Nanobody substitutions against an FlxA-like protein

The target is an FlxA-like protein from Oxalobacteraceae: MVSSVLSGSARRMELSVSAQDQISMILKSIKGLRKKVVLLQKQLMEETDPQARVLLSKQIQDLQNTIALLERQIAQIEEAERRRAQMRQQAQLDMAAEHKRREQ

The starting binder is a nanobody, numbered sequentially along its chain: EVQLLESGGGLVQPGGSLRLSCAASGRTFSIKAMGWFRQAPGKGREFVATIYWSDGSTYYGDSVKGRFTISRDNSKNTAYLQMNSLRAEDTAVYYCAASRVSTRSYDLPEAYDYWGQGTQVTVSS

Folding the sequences together gives this model.
């Protein structure tokens, strides 16, 4: 739910530089895999040998499974970054509350 | 598989408004988000705005927040960018982009699979 509370000025999704680099690399890999899936799908449409068709179908399925795994990895990185942002926000609130108590 | 066609660019005076359109055709059922980037001469592409198809969530770059509004027409597979209070620094080629990936990293160009050819917006007195 972190994204639903992003209304402050200058707010982008706050990701560390390392997380942004990881996500960018994964996105590039997904694009490459999708291009390969398209090429294999064209080969499958033209292939008539039953054993070759089974192999092509397996290769396509494996690539699609890899793409799904990579998308899950992006979600995991984003969730971890969201949790870290929540912990930083809570620490700031705790410090502000402690400061206010000392002023009373 | 998906083609994006931008329209609505042009010349406008400072303080003026423009509305950009991006019509998607082809296998549009795969689109998870549509957005806009812009590129001024000599600069890299800058994130402008994105709208997510599933929940209608919108996100804006800091330089345009409060002045630009992204929206969609559910019946036409079209995204719109309403640009108000335009400034000289908004001068750029505006690119529509569409993503097939379930990610909230909306400001990374790598998240977008399809790109339009771009439409020029010039803000000049």
């Amino acid at each position: 739910m972190v994204s639903s509370v992003l209304s402050g000025s200058a707010r982008r999704m706050e990701l560390s530089v390392s997380a942004q680099d990881q996500i960018s690399m994964i996105l590039k890999s997904i694009k490459g895999l999708r291009k390969k899936v398209v090429l294999l799908q064209k080969q499958l449409m033209e292939e008539t040998d039953p054993q070759a068709r089974v192999l092509l179908s397996k290769q396509i399925q494996d690539l699609q499974n890899t793409i799904a795994l990579l998308e899950r990895q992006i979600a995991q990185i984003e969730e971890a970054e969201r949790r870290r942002a929540q912990m930083r926000q809570q620490a700031q609130l705790d410090m502000a509350a402690e400061h206010k108590r000392r002023e009373q | 598989e998906v083609q994006l066609l931008e329209s609505g660019g042009g010349l406008v005076q400072p303080g003026g408004s423009l509305r950009l359109s991006c019509a998607a055709s082809g296998r549009t059922f795969s689109i998870k988000a549509m957005g806009w980037f812009r590129q001024a001469p000599g600069k890299g592409r800058e994130f402008v705005a994105t709208i997510y198809w599933s929940d209608g969530s919108t996100y804006y770059g800091d330089s345009v927040k409060g002045r630009f509004t992204i929206s969609r027409d559910n019946s036409k597979n079209t995204a719109y960018l309403q640009m108000n209070s335009l400034r000289a620094e908004d001068t750029a080629v505006y690119y529509c982009a569409a993503s097939r990936v379930s990610t909230r990293s909306y400001d990374l160009p790598e998240a977008y699979d399809y790109w339009g050819q771009g439409t020029q917006v010039t803000v000049s007195s």

All structures and binding outcomes here come from computation, not from experiment.

1. The first candidate changes binder Pro109 to Ile in the CDR3 loop, where the proline only grazes target Lys31. Predicted binding is about the same, so the starting design remains the reference, the best design so far and the base for the next candidate. Isoleucine also just brushes that lysine, suggesting that this position lies at the edge of the interface.

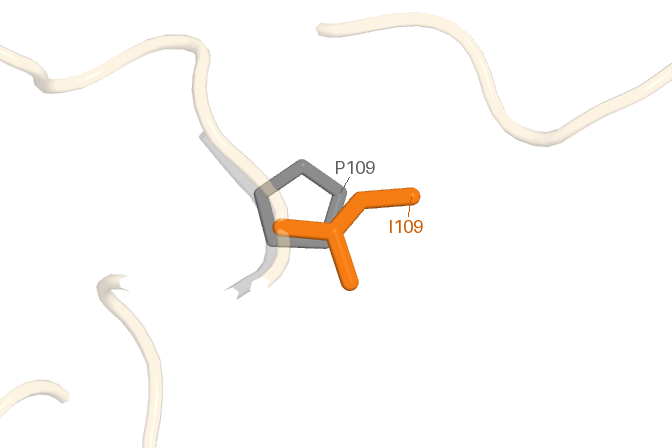
Pro109 to Ile, with the old side chain gray and the new one orange; target residues, blue in close-ups, are too distant to appear here. Dashes in these pictures mark polar contacts in a single prediction; the text counts only contacts that most of the models share.

2. Binder Tyr59 to Thr alters a CDR2 residue that has no consistent contact with the target. The candidate scores level with the reference and is not kept. The binder shifts and the threonine rests against target Arg12, a contact that apparently brings no net benefit.

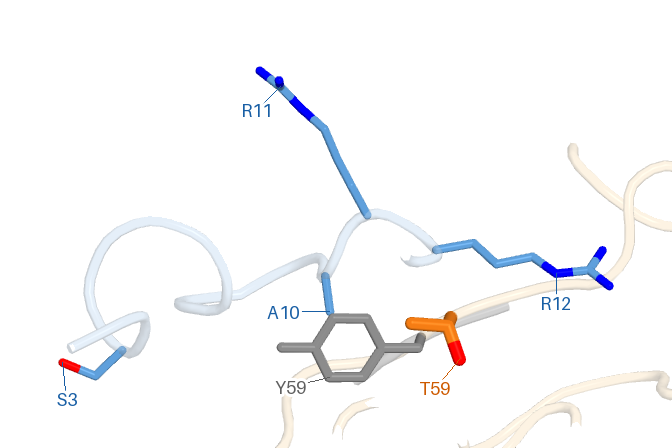
Tyr59 to Thr, with target Ser3, Ala10, Arg11 and Arg12.

3. Binder Glu110 to Thr replaces a CDR3 residue that hydrogen bonds to target Ser24, lies against Leu27 and Lys28, and has a backbone hydrogen bond with Lys31. Predicted binding is weaker, and the glutamate stays. The calculation cannot place this binder reliably; a short, branched threonine may be unable to span the same stretch of target helix.

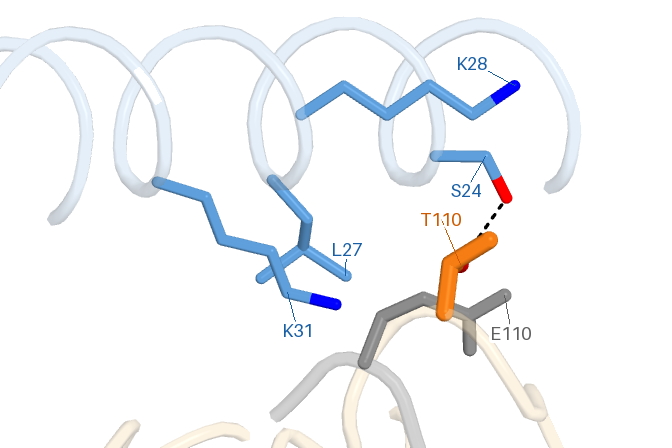
Glu110 to Thr, with target Ser24, Leu27, Lys28 and Lys31.

4. Two CDR3 substitutions come together, Arg100 to Met and Arg104 to Leu. Binder Arg100 presses against the similarly charged target Arg34, while binder Arg104 has a backbone hydrogen bond with target Glu78. The calculation shows no clear preference, and neither is kept. Methionine lies against target Arg34 with a backbone hydrogen bond, leucine does likewise with target Arg11 and Glu78, and binder Asp107 settles against target Arg12. Removing these positive charges seems insufficient in itself.

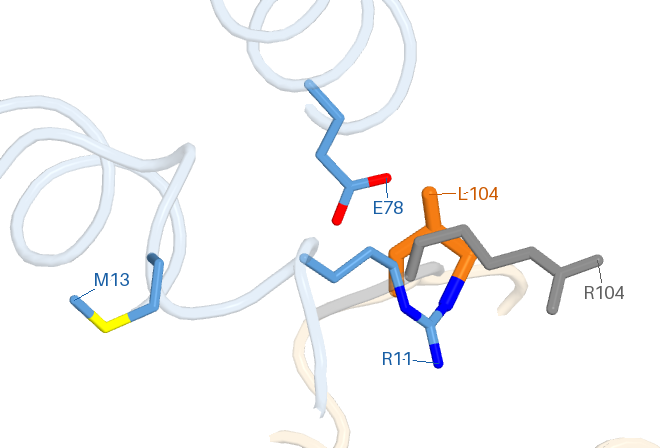
Arg104 to Leu, with target Arg11, Met13 and Glu78.

5. This candidate combines Asp107 to Trp and Asp113 to Glu in CDR3. Binder Asp107 scarcely reaches target Arg12, and binder Asp113 forms a salt bridge with target Arg34. Predicted binding is stronger, and both substitutions enter the reference. Tryptophan lies against target loop residues Arg12, Met13 and Leu15 and hydrogen bonds to Gln20. The longer glutamate keeps the salt bridge and also reaches target Lys31, while binder Glu110 trades its hydrogen bond to target Ser24 for simple contact. Burial of the broad indole ring is a plausible explanation, but the effects of the two substitutions cannot be separated.

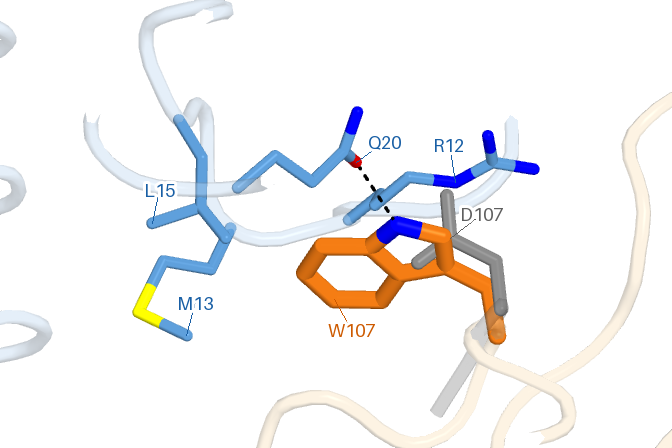
Asp107 to Trp, with target Arg12, Met13, Leu15 and Gln20.

6. Binder Val101 to Thr swaps a methyl group for a hydroxyl in a CDR3 residue that touches target Leu27 and Ile30. The result is a predicted gain, and Thr101 is carried forward. The threonine sits against target Glu71 instead. A small polar side chain probably suits this spot, where the target's hydrophobic patch meets charged residues.

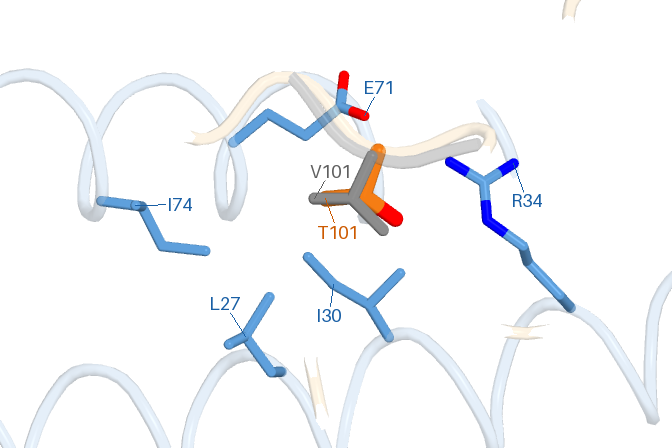
Val101 to Thr, with target Leu27, Ile30, Arg34, Glu71 and Ile74.

7. Binder Thr101 to Tyr is paired with Trp107 to Ile. The threonine contacts target Glu71, and the tryptophan covers target Arg12, Met13 and Leu15 while hydrogen bonding to Gln20. The candidate scores far below the reference and is dropped. No dependable binding geometry emerges. Tyrosine may crowd its site and isoleucine may cover too little of the target loop, but either or both could be responsible.

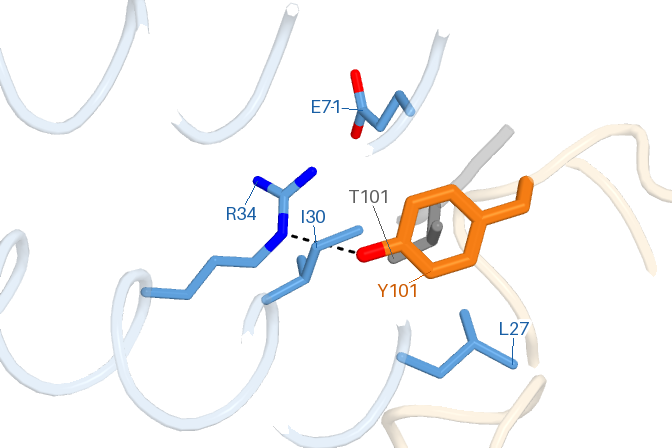
Thr101 to Tyr, with target Leu27, Ile30, Arg34 and Glu71.

8. The next binder substitutions are Arg100 to Leu and Arg104 to Asp. The first arginine lies against target Arg34, sharing a backbone hydrogen bond despite their like charges; the second has a backbone hydrogen bond with target Glu78. The calculation favors the pair, which joins the reference. Leucine keeps the contacts with target Arg34 without the repulsion. Aspartate forms salt bridges with target Arg11 and Arg82 and retains the backbone bond, although it sits near the negative charge of target Glu78. As the binder shifts, its Asp62 gains a salt bridge with target Arg12 and its Ala111 meets target Leu27, while its Ser102 loses packing against target Glu71 and its Trp107 loses the bond to target Gln20. Better charge matching is the likely reason, though neither substitution is tested alone.

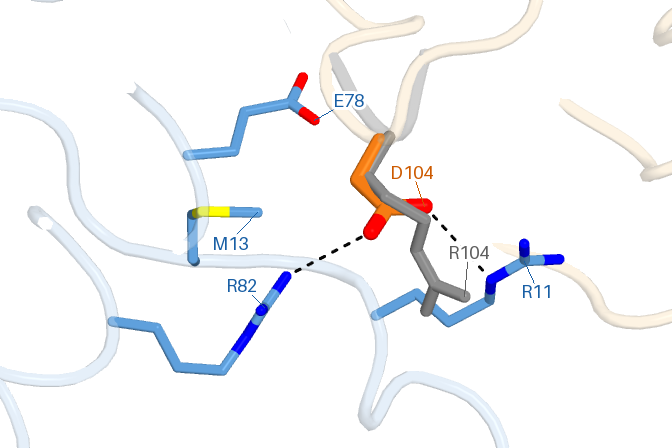
Arg104 to Asp, with target Arg11, Met13, Glu78 and Arg82.

9. Binder Pro109 to Glu puts a negative charge where the proline skims target Lys31. Predicted binding is essentially unchanged, and the reference stands. Glutamate makes the same marginal contact without forming a salt bridge, which again points to a peripheral position. Elsewhere, binder Tyr59 meets target Ala10, and binder Asp62 loses its bridge to target Arg12.

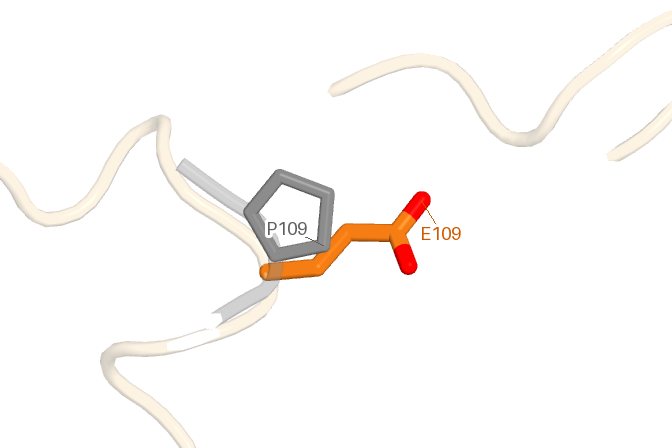
Pro109 to Glu, with no target residue near enough to be drawn.

10. Binder Leu100 to Glu comes with Asp104 to Ile. The leucine rests on target Arg34, and the aspartate bridges to target Arg11 and Arg82. This is a predicted loss, so neither is retained. Glutamate forms a salt bridge with target Arg34, isoleucine lies against target Met13 and Glu78, and the backbone hydrogen bonds persist. The new salt bridge may fail to repay those surrendered at position 104, or the loss of leucine's packing may itself be costly.

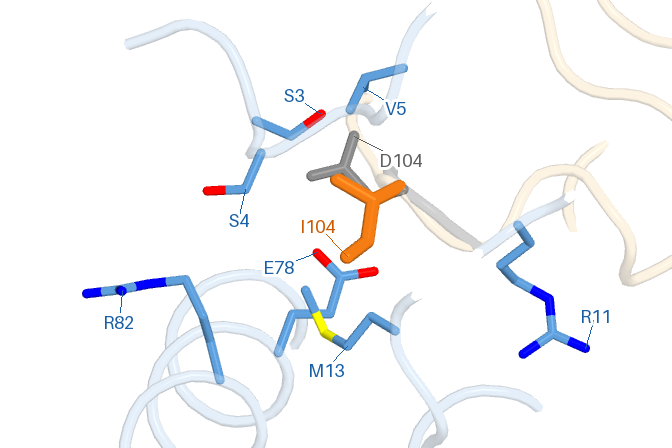
Asp104 to Ile, with target residues including Arg11, Met13, Glu78 and Arg82.

11. Ser57 to Thr in CDR2 accompanies Leu108 to Trp in CDR3. The serine has no lasting target contact, whereas the leucine nestles against target Gln20, Ile23 and Leu27. Predicted binding is much weaker, and the candidate is set aside. Threonine stays unengaged, and tryptophan touches target Gln20 and Ser24 but misses Ile23 and Leu27. Binder Glu110 also loses contact with target Ser24, and the binder's Asp62 bridge disappears. The likeliest inference is that the indole is too large for this hydrophobic site.

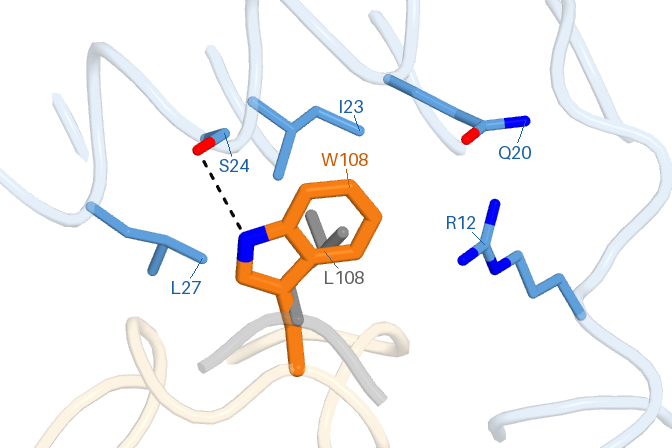
Leu108 to Trp, with target Arg12, Gln20, Ile23, Ser24 and Leu27.

12. Binder Leu108 to Phe changes only the residue lying against target Gln20, Ile23 and Leu27. It is disfavored by the calculation, and leucine stays. Phenylalanine keeps those partners and adds target Ser24, but the binder moves and its Glu110 parts from that serine. The bulkier ring seems to fit only by disturbing its neighbors, so touching more residues need not help.

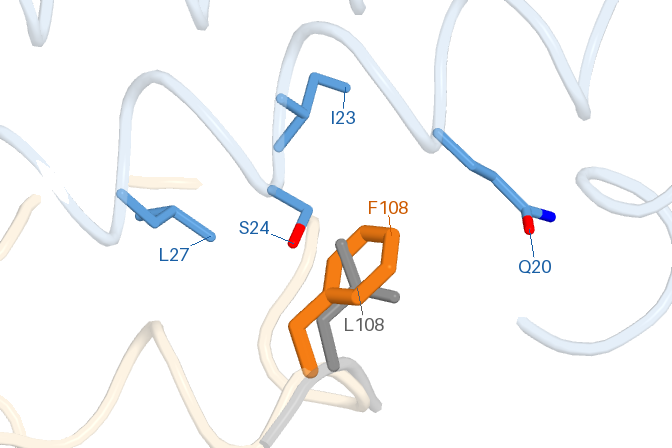
Leu108 to Phe, with target Gln20, Ile23, Ser24 and Leu27.

13. This candidate joins Tyr52 to Leu in CDR2 with Tyr112 to Glu in CDR3. The former tyrosine grazes target Arg11, and the latter has a backbone hydrogen bond with target Lys31. The pair scores below the reference and is not kept. Leucine finds no stable partner, while glutamate preserves the backbone bond. Binder Glu110 and Glu113 gain contact with target Lys31, but the binder loses its Asp62 bridge and the backbone bond between its Ser102 and target Glu71. The cost may be indirect, perhaps arising through loop shape.

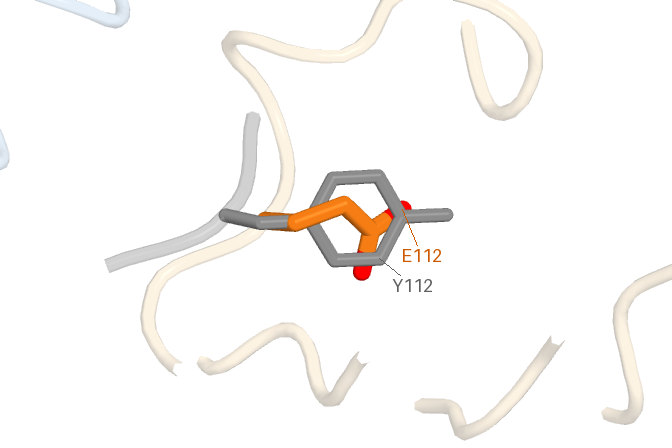
Tyr112 to Glu, with no target residue within drawing range.

14. Binder Tyr59 to Ser removes a ring that now lies against target Arg11. There is no clear predicted gain or loss, and the tyrosine remains. Serine only brushes target Arg12, binder Glu113 reaches target Lys31, and the binder's Asp62 bridge is lost. Neither the ring contact nor that bridge appears essential.

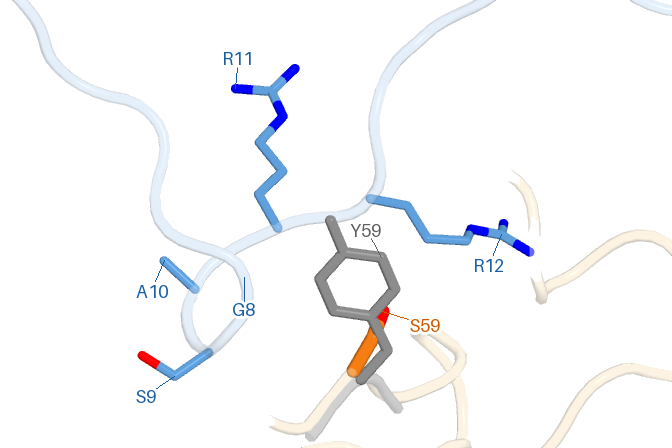
Tyr59 to Ser, with target Gly8, Ser9, Ala10, Arg11 and Arg12.

15. Binder Ser57 to Pro is combined with Tyr112 to Leu. The serine makes no regular target contact, and the tyrosine shares a backbone hydrogen bond with target Lys31. Predicted binding weakens, leaving the reference in place. Proline does not engage the target, and leucine keeps the backbone bond. The binder's Asp62 bridge goes, but that is tolerated in candidates 9 and 14, so the contacts do not explain this result.

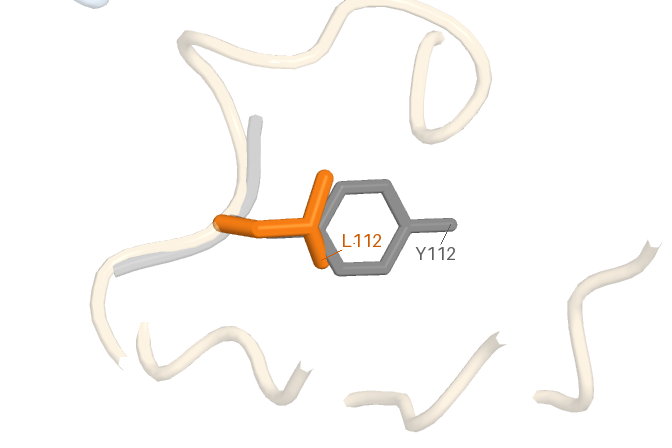
Tyr112 to Leu, with no target residue close enough to appear.

16. Binder Thr101 to Val and Glu113 to Asp restore two starting residues. In the reference, the threonine hydrogen bonds to target Arg34 and touches Glu71, while the glutamate lies along target Arg34 and forms a salt bridge with it. The calculation disfavors the reversal, which is discarded. Valine contacts target Leu27 and Glu71 but lacks the hydroxyl for the hydrogen bond; aspartate keeps the salt bridge without the packing. Binder Glu1, Asp62 and Ser102 also lose interactions with target Val38, Arg12 and Glu71, respectively. Candidate 6 suggests that valine contributes to the loss, while aspartate's share is unknown.

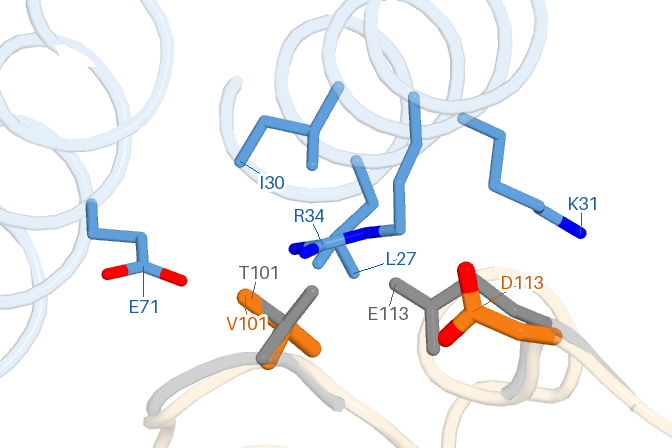
Thr101 to Val and Glu113 to Asp, with target Leu27, Ile30, Lys31, Arg34 and Glu71.

17. Binder Leu100 to Val is made alongside Leu108 to Phe. The first leucine contacts target Arg34, and the second contacts target Gln20, Ile23 and Leu27. The candidate scores below the reference, so both leucines stay. Each new residue keeps the same partners, yet binder Glu110 again separates from target Ser24. This echoes candidate 12 and suggests crowding by phenylalanine, leaving valine's effect unresolved.

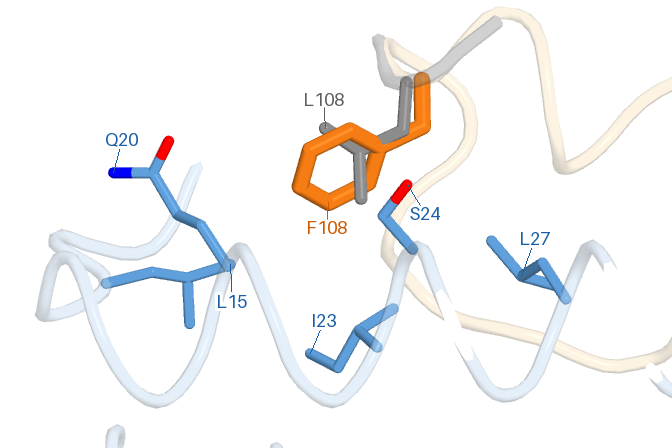
Leu108 to Phe, with target Leu15, Gln20, Ile23, Ser24 and Leu27.

18. Binder Tyr52 to Asp is paired with Asp104 to Ile. The tyrosine lightly touches target Arg11, and the existing aspartate bridges to target Arg11 and Arg82. A predicted loss follows, and neither is carried forward. The binder repositions, its Asp52 has no consistent partner, and its Ile104 lies against target Met13 and Glu78 with the backbone bond intact. As in candidate 10, the missing salt bridges are a plausible cause, although the accompanying substitution may matter too.

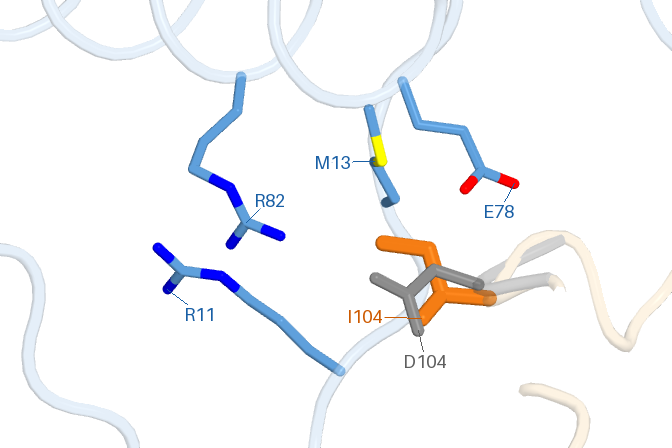
Asp104 to Ile, with target Arg11, Met13, Glu78 and Arg82.

19. Binder Tyr59 to Asn comes with Thr101 to Val. The tyrosine rests on target Arg11, and the threonine touches target Glu71 and hydrogen bonds to Arg34. Predicted binding is weaker, and the reference holds. Asparagine just reaches target Ala10, and valine meets target Leu27 and Glu71 without the hydrogen bond. Binder Glu110 gains a backbone bond with target Lys31, while the binder's Asp62 bridge is lost. Because position 59 tolerates threonine and serine, the missing hydroxyl at 101 is the more likely cause.

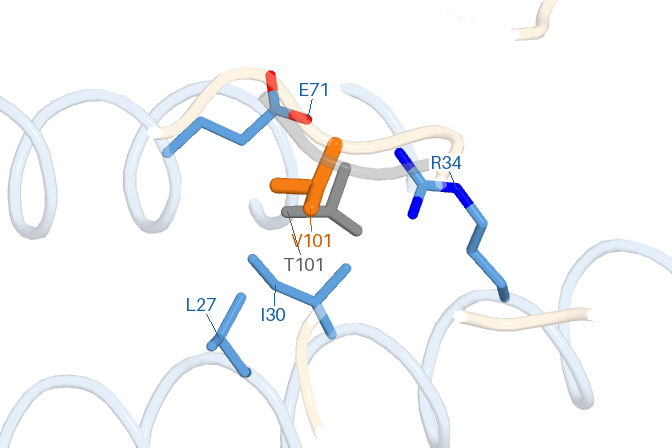
Thr101 to Val, with target Leu27, Ile30, Arg34 and Glu71.

The best design overall is candidate 8, which carries Arg100 to Leu, Val101 to Thr, Arg104 to Asp, Asp107 to Trp and Asp113 to Glu. Its predicted binding is far stronger than that of the starting design, and its interface is modelled with confidence.

Its sequence is: EVQLLESGGGLVQPGGSLRLSCAASGRTFSIKAMGWFRQAPGKGREFVATIYWSDGSTYYGDSVKGRFTISRDNSKNTAYLQMNSLRAEDTAVYYCAASLTSTDSYWLPEAYEYWGQGTQVTVSS

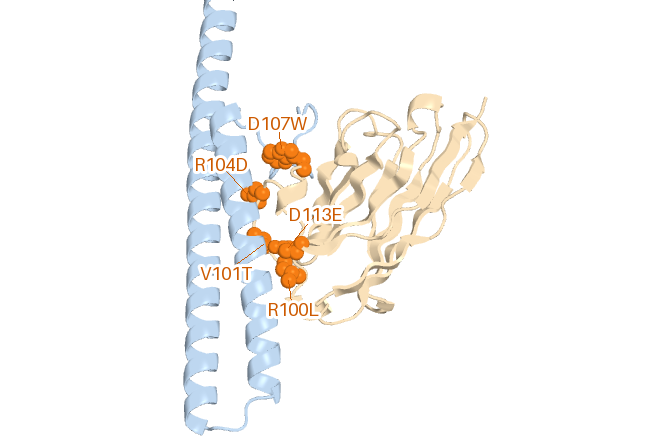
The whole final complex, with the target pale blue, the binder pale orange and the side chains that differ from the start as orange spheres.

Against this target, the predictions favor an interface carried mainly by CDR3, with charges matched to the target's arginines. Around target Arg34, they favor an uncharged leucine at binder position 100, a small hydroxyl-bearing threonine at 101 and a glutamate at 113. Aspartate at binder position 104 pairs with target Arg11 and Arg82, and a broad tryptophan at 107 covers target Arg12 and Leu15. Of these substitutions, only the threonine is supported in isolation; the others are favored as pairs.

The predictions also favor keeping binder Leu108, an aliphatic side chain sized for target Ile23 and Leu27, and the long binder Glu110, which lies along target Ser24, Leu27 and Lys28. Binder Thr103 and Ser105 hydrogen bond to target Glu78 in both the starting and final models, though neither is varied. Binder positions 59 and 109 accept the single substitutions tried without benefit. The calculations argue against aromatic bulk at 108, threonine at 110 and valine at 101. With less certainty, because the evidence comes from paired substitutions, they also argue against tyrosine at 101, isoleucine at 104 or 107, and replacing binder Tyr52 or Tyr112.